# A nanobody against a tetratricopeptide repeat protein

The surface that the nanobody covered on its target, a tetratricopeptide repeat protein from Gammaproteobacteria, had two parts: a loop near the N terminus and a helical face rich in aromatic and aliphatic side chains. All structures described here, and all gains, losses and ties, were computed rather than measured.

Target sequence: MLPEPKLEWTPLSSWVTGSFFNLHFDNGDFETAKDWAQKTLDGRESDIDTGPLINLGMVYFELEDYSQAYKYFDDAYSFGKARAFQERPKKYLKFYLEKKS

Starting nanobody: EVQLVESGGGVVQPGGSLRLSCAASGFTFKISYMYWYRQAAGIERELIASIARDGSTTYVDSVKGRFTISRDNSENTMYLQMNSLRAEDTGLYYCAALTRDRRTKEYWNYWGQGTLVTVSS

Structure prediction before any mutation:
Amino acid sequence: MLPEPKLEWTPLSSWVTGSFFNLHFDNGDFETAKDWAQKTLDGRESDIDTGPLINLGMVYFELEDYSQAYKYFDDAYSFGKARAFQERPKKYLKFYLEKKS
Amino acid sequence: EVQLVESGGGVVQPGGSLRLSCAASGFTFKISYMYWYRQAAGIERELIASIARDGSTTYVDSVKGRFTISRDNSENTMYLQMNSLRAEDTGLYYCAALTRDRRTKEYWNYWGQGTLVTVSS
Repeated sequence: MLPEPKLEWTPLSSWVTGSFFNLHFDNGDFETAKDWAQKTLDGRESDIDTGPLINLGMVYFELEDYSQAYKYFDDAYSFGKARAFQERPKKYLKFYLEKKS
Repeated sequence: EVQLVESGGGVVQPGGSLRLSCAASGFTFKISYMYWYRQAAGIERELIASIARDGSTTYVDSVKGRFTISRDNSENTMYLQMNSLRAEDTGLYYCAALTRDRRTKEYWNYWGQGTLVTVSS
């Protein structure tokens, strides 16, 4: 039995990877934020939530790669519709819906 | 055995300062990503500052300019200098390490027990 602190194997904790994504995204370091979003998405539990897909869409949007942004937002939308964008800046859903049409 | 032991917490008035320390052992400190997170009652824990192995630092906006994270690899110790403290900074402050196993390429996350910071008038 491991003592505290606990060891985290695979998957890398979604809280840790999500926290590092938010830290770098909010600081404008979008290349680093992308790496952390990808780590979250590559985590061992597939499709538990759409958050990592939205995060990747957001970072690609800020990197001005709008085709990749659309791709990830579309994946997230297919699972959660507009709810996948809940509590995110509204510009991302607006972008997605305008491009989708 | 991995240990991360925080110290330096206490009660201060708004505008005050505290310096937190995190003494680490049982892993290769100098190659680890070190970070601080905090948790106030009824609020989700929040990563607030990180320092990479090369010394690069990153902060959340709420502490930027007020807090300074640093590390001393010769003493296996990380610090958080907290200035201009506000009531909203009250909470348990945890130090943590994220290190990569060279063989498996997997990450190991370690964290301590926390030190309480109370900012009250």

Residues are numbered sequentially along each chain, without an antibody numbering scheme. At the start, the binder's CDR3 lay against target L7, W9 and L12 in the loop and reached W36 and K39. CDR1, CDR2 and nearby framework residues covered the helical face from target W15 to N27. Each variant was made from the running best and compared with it.

## CDR3 along the target's loop

Changing Y to L at position 110, in CDR3, gave a variant that ranked higher than the start. The tyrosine had touched only target L7, whereas the leucine lay against L7, E8 and W9. Binder F27 and T99 also gained contact with target W9, and binder W108 with target T10, while binder W111 lost target E8. The smaller side chain may have let the loop settle more closely against the nanobody. This variant became the running best.

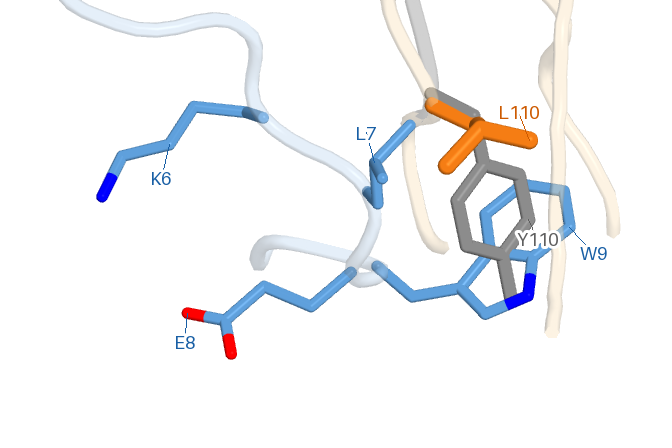
Y to L at position 110, with the old binder laid onto the new pose, the old side chain in gray, the new in orange, and target K6, L7, E8 and W9 in blue. Dashes in these pictures mark polar contacts in a single prediction; the text counts only contacts that most of the models share.

Next door, W to I at position 108 left the ranking about level and was not kept. The tryptophan had rested on target W9, T10 and P11. Isoleucine held W9 and T10, and binder L98 picked up target L12, so the large ring appeared dispensable.

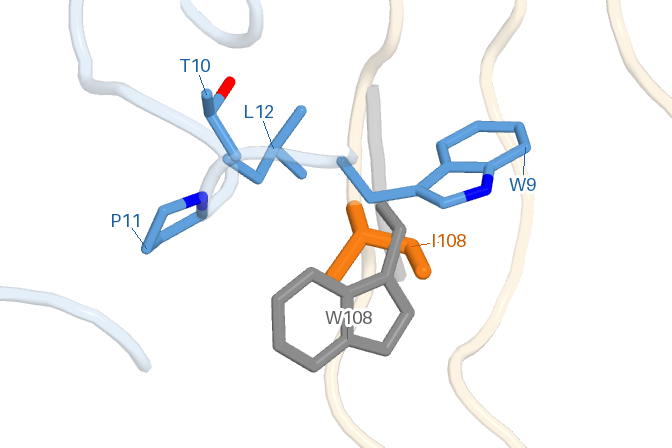
W to I at position 108, beside target W9, T10, P11 and L12.

The change of N to L at position 109 was strongly disfavored by the calculation. The backbone of this CDR3 asparagine had formed a hydrogen bond with the backbone of target T10, and with leucine the binder could not be placed reliably. Leucine has the same backbone groups, so the asparagine side chain may have mattered indirectly, perhaps by supporting the shape of CDR3.

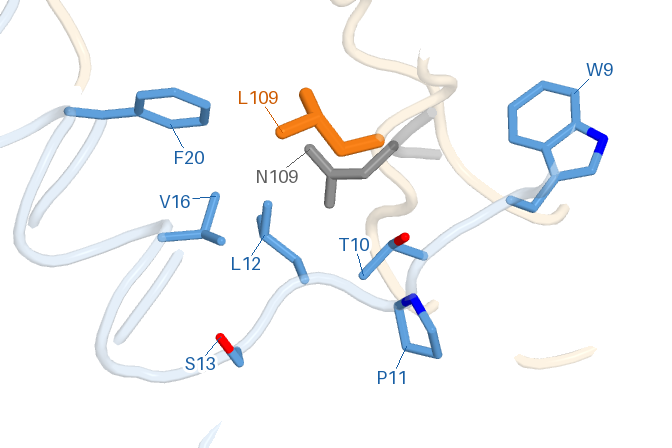
N to L at position 109, with target W9 through S13, V16 and F20.

## CDR2 on the helical face

With T to N at position 58, in CDR2, the design ranked lower. Threonine had sat against target L23, H24 and N27, while the variant had no dependable pose. Trading a branched, methyl-bearing side chain for a polar amide probably suited the target leucine poorly.

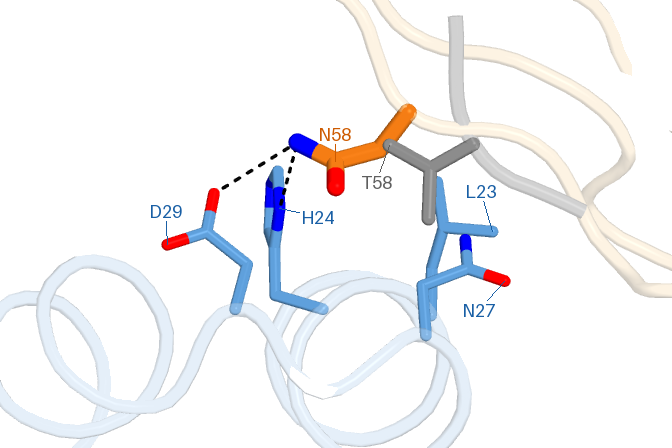
T to N at position 58, near target L23, H24, N27 and D29.

T to V at position 58 was neither favored nor disfavored, and threonine stayed. Valine kept target L23 and N27 but lost H24, and binder L98 gained target F20. Valine has nearly the shape of threonine without its hydroxyl, which suggested that compact branching mattered more here than polarity.

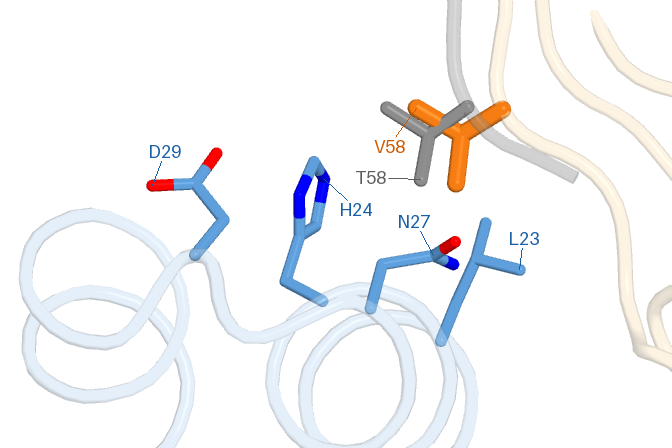
T to V at position 58, near target L23, H24, N27 and D29.

Also in CDR2, S to G at position 50 was far inferior by the score. Serine had touched the ring of target F20, and no convincing arrangement of the complex emerged with glycine. Removing the side chain could have left a gap beside that ring or made the binder's strand too flexible.

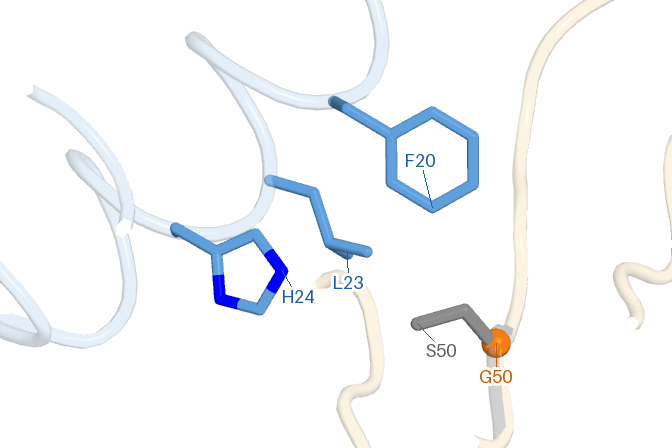
S to G at position 50, laid onto the earlier design's pose, with target F20, L23 and H24.

## CDR3 and CDR1 around the loop and helices

The variant with N to H at position 109 ranked lower than the running best. Its pose was too uncertain to show whether the backbone bond to target T10 survived. Histidine can donate and accept hydrogen bonds, as asparagine can, so polarity alone was apparently not enough, and size or geometry may also have counted.

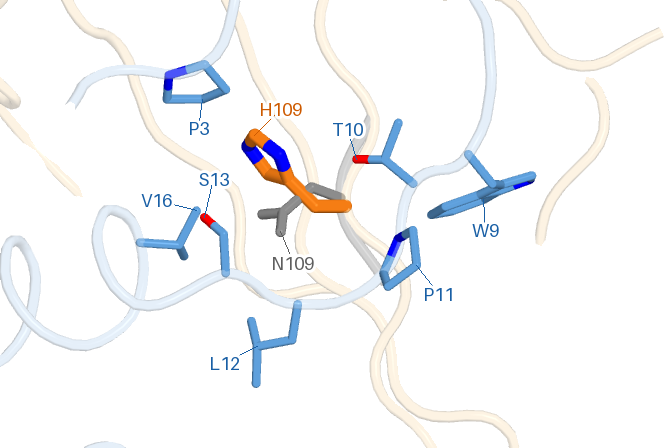
N to H at position 109, with target residues including W9, T10, P11 and L12.

Changing Y to L at position 35, in CDR1, placed the design far lower. Tyrosine had lain against target F20, and the leucine variant found no well-defined position on the target. Although hydrophobic, leucine lacks the flat ring that probably suited this aromatic neighbor.

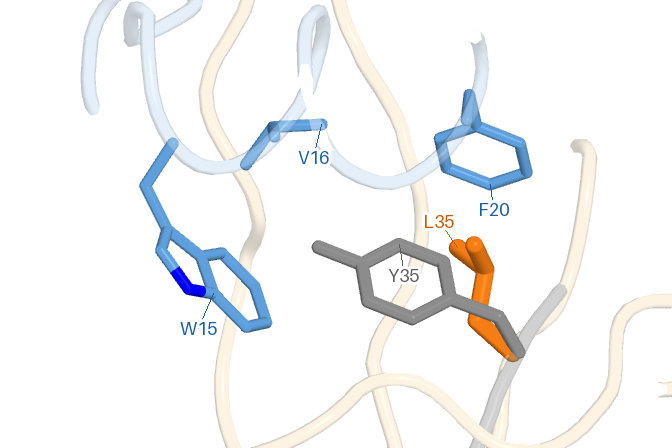
Y to L at position 35, laid onto the earlier design's pose, with target W15, V16 and F20.

S to E at position 32, also in CDR1, was favored by the calculation. Neither serine nor glutamate made a lasting contact with the target, so the contacts did not explain why a longer, negatively charged side chain helped. E32 joined L110 in the running best.

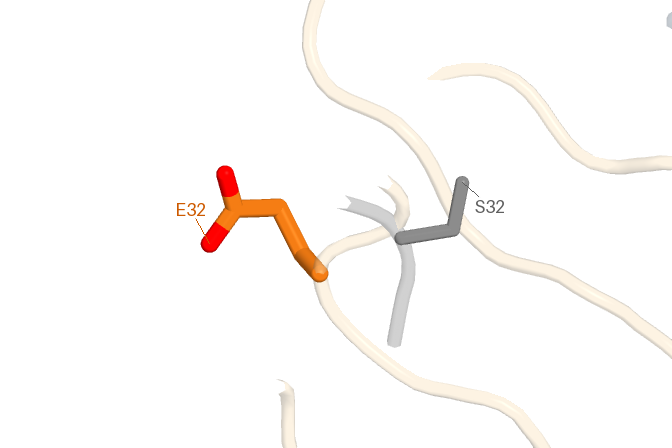
S to E at position 32, with no target residue near enough to be drawn.

On this background, N to L at position 109 was far inferior by the score. This time the backbone bond to target T10 persisted, and binder W111 added another with target E8. On the helical face, however, binder Y33 lost target F20, and binder Y37 and R45 both lost target W15. The leucine seemed to preserve the pairing with the loop at the expense of packing elsewhere.

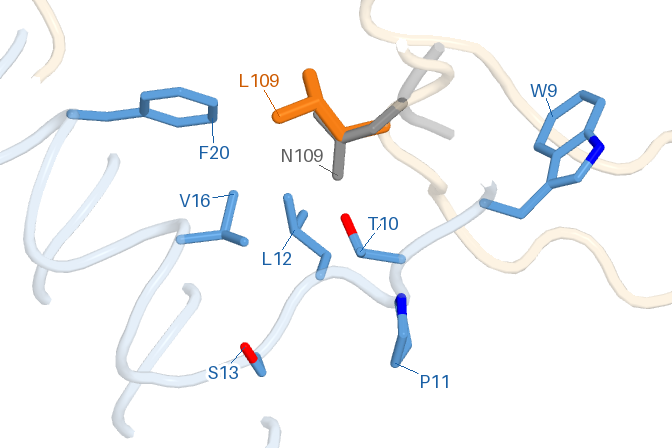
N to L at position 109, alongside target W9 through S13, V16 and F20.

At the base of CDR3, A to E at position 97 ranked about the same and was not carried forward. Both side chains only grazed target W9, which may be why the added charge was tolerated. Binder Y107 lost a backbone hydrogen bond to target L12 without an evident net cost.

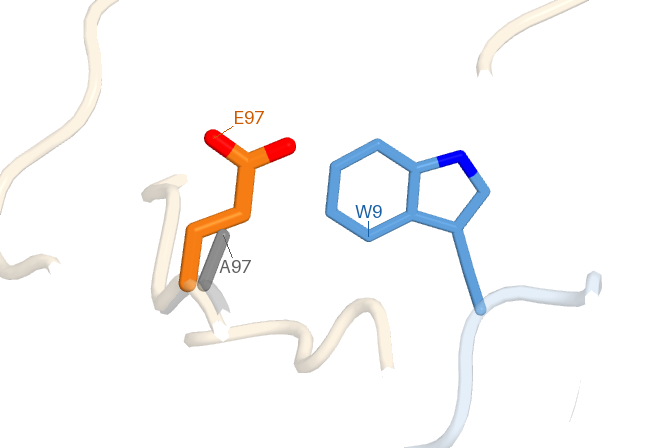
A to E at position 97, with target W9.

## The patch around target F20 and W36

The change of Y to V at position 33, in CDR1, was disfavored. Tyrosine had spanned target F20 and W36, but valine reached only F20, and the binder shifted on the target. A short side chain apparently could not bridge the two rings.

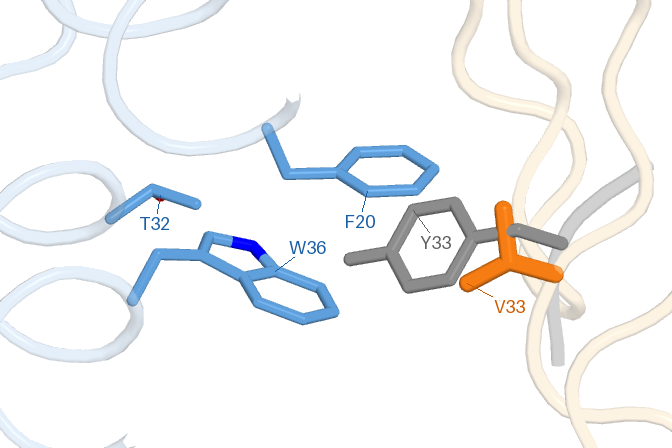
Y to V at position 33, near target F20, T32 and W36.

In CDR3, L to V at position 98 roughly tied with the running best, which kept its leucine. Leucine had touched target W36, whereas valine touched target L12. One hydrophobic contact seemed to stand in for the other.

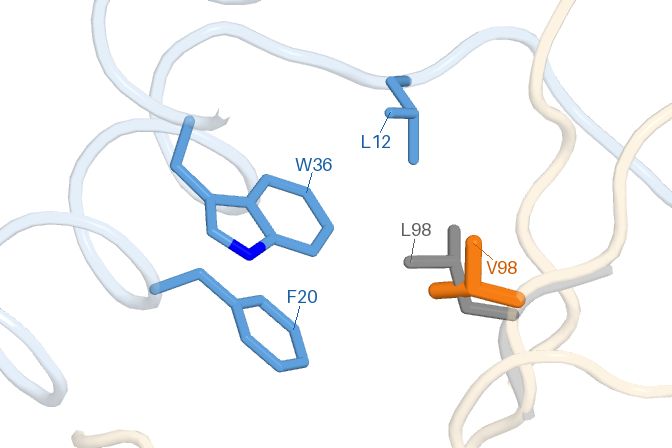
L to V at position 98, among target L12, F20 and W36.

With Y to A at position 33, the design ranked far lower. The ring that had met target F20 and W36 was cut back to a methyl group, and the complex could no longer be modelled with confidence. Together with the milder loss for valine, this suggested that the position needed substantial nonpolar surface.

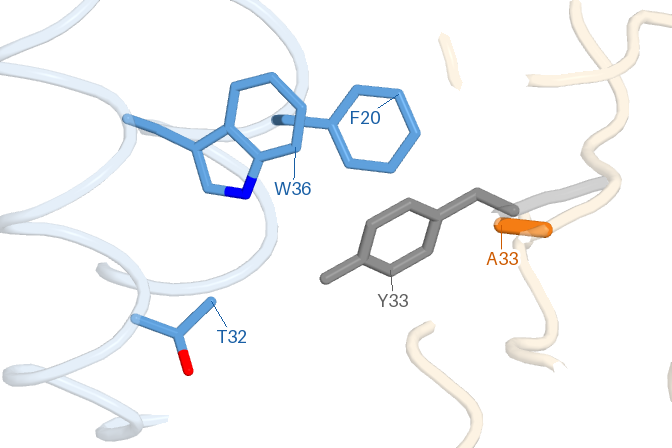
Y to A at position 33, laid onto the earlier design's pose, with target F20, T32 and W36.

L to F at position 98 was heavily disfavored by the calculation. Phenylalanine kept the leucine's contact with target W36 and added L12 and F20, so lost contacts could not account for the result. A rigid ring may have crowded this space, since touching more residues need not mean fitting them better.

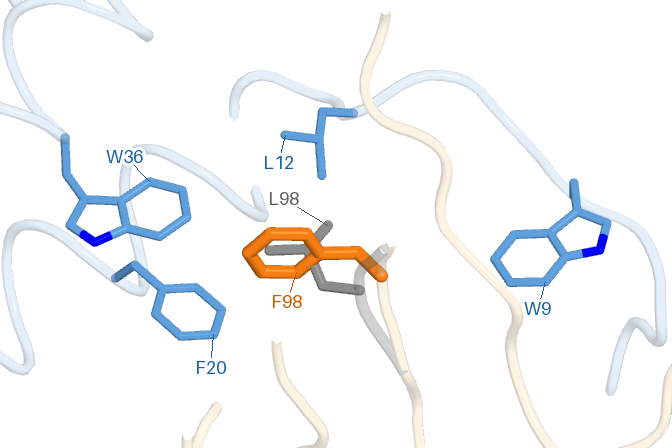
L to F at position 98, among target W9, L12, F20 and W36.

Y to V at position 35 proved inferior by the score. Valine still touched target F20, as tyrosine had, but the pose moved. Binder S50 lost target F20, binder Y37 gained packing and a hydrogen bond with target S19, and binder L98 reached target L12. As with leucine at position 35, an aliphatic side chain seemed unable to seat the nanobody as the ring had.

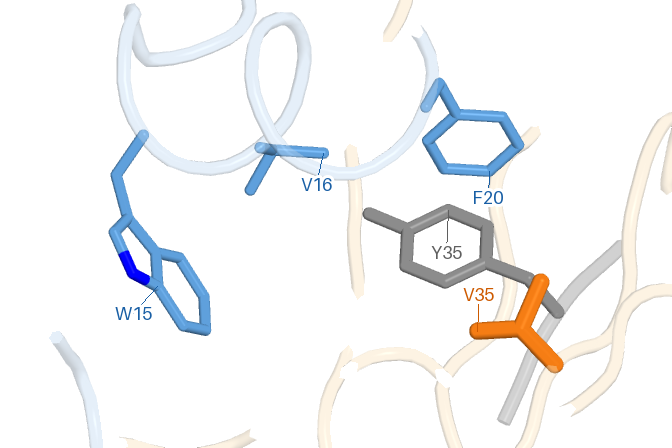
Y to V at position 35, near target W15, V16 and F20.

Changing L to I at position 98 made the design superior by the score. Isoleucine gave up target W36 and lay against both L12 and F20. Binder I31 gained target W9, while binder Y107 lost its backbone bond to target L12. Isoleucine branches close to the backbone like valine but reaches farther, and may have filled the space without the bulk of phenylalanine. I98 entered the running best.

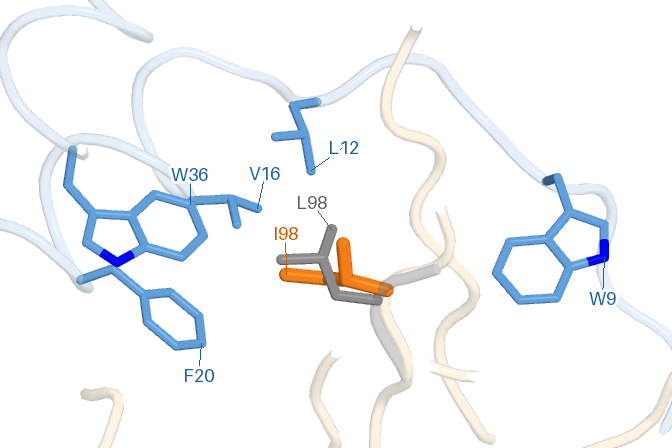
L to I at position 98, among target W9, L12, V16, F20 and W36.

## CDR3 near target T10, L12 and K39

The variant carrying Y to A at position 107 ranked lower. Tyrosine had contacted target L12 and K39, and alanine retained only L12. An aromatic ring can lie along the hydrocarbon stem of a lysine, and losing that reach plausibly explained the drop.

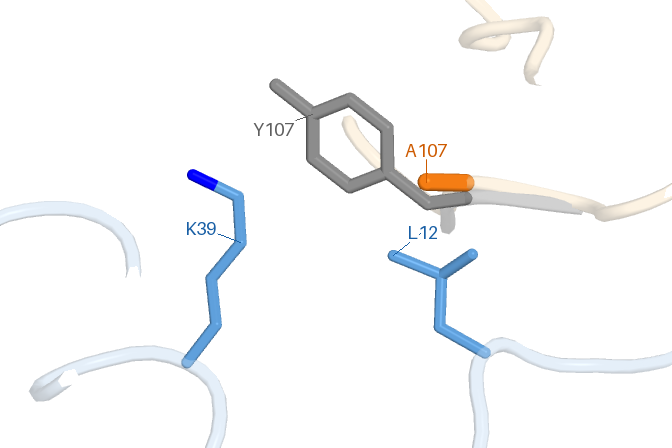
Y to A at position 107, with target L12 and K39.

N to Y at position 109 was strongly disfavored. Where asparagine had paired its backbone with target T10, tyrosine yielded no trustworthy pose. Like leucine and histidine, it was bulkier than asparagine and may have disturbed how CDR3 lay against the target.

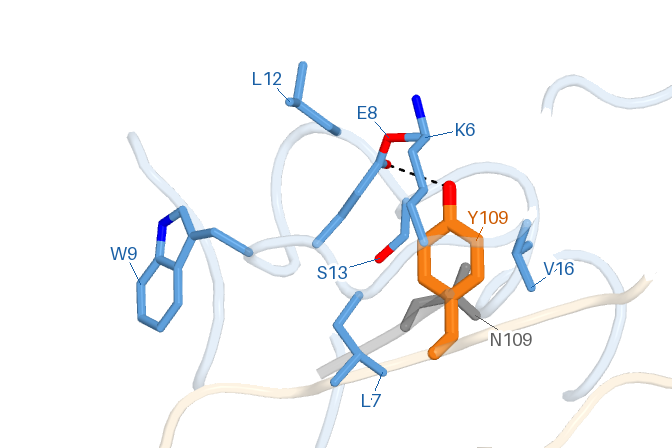
N to Y at position 109, with target K6 through W9, L12, S13 and V16.

## The whole interface

The best design overall combined Y to L at position 110, S to E at position 32 and L to I at position 98. It ranked far higher than the start, and its interface was predicted with moderate confidence.

Final nanobody: EVQLVESGGGVVQPGGSLRLSCAASGFTFKIEYMYWYRQAAGIERELIASIARDGSTTYVDSVKGRFTISRDNSENTMYLQMNSLRAEDTGLYYCAAITRDRRTKEYWNLWGQGTLVTVSS

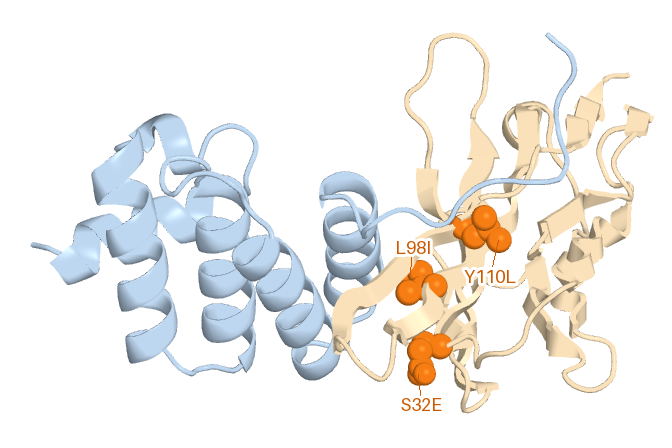
The final complex, with the target in pale blue, the binder in pale orange and the side chains that differ from the start as orange spheres.

Along the target's loop, the predictions favored leucine over tyrosine at binder position 110, and asparagine at 109, where the backbone paired with target T10. Position 108 accepted tryptophan or isoleucine, while 107 did better with a tyrosine that reached target K39. Glutamate was preferred to serine at binder position 32, for no reason visible in the contacts.

On the helical face, the predictions favored surrounding target F20 with binder tyrosines at 33 and 35, serine at 50 and a medium-sized aliphatic residue at 98, preferably isoleucine. Compact, branched threonine or valine at 58 suited target L23 and N27. Binder Y37, R45, L47, Y59 and K64 also contacted this face but were not varied. The changes to avoid, by these calculations, were removing the rings at binder positions 33, 35 or 107, and introducing glycine at 50, asparagine at 58, phenylalanine at 98 or a bulkier residue at 109.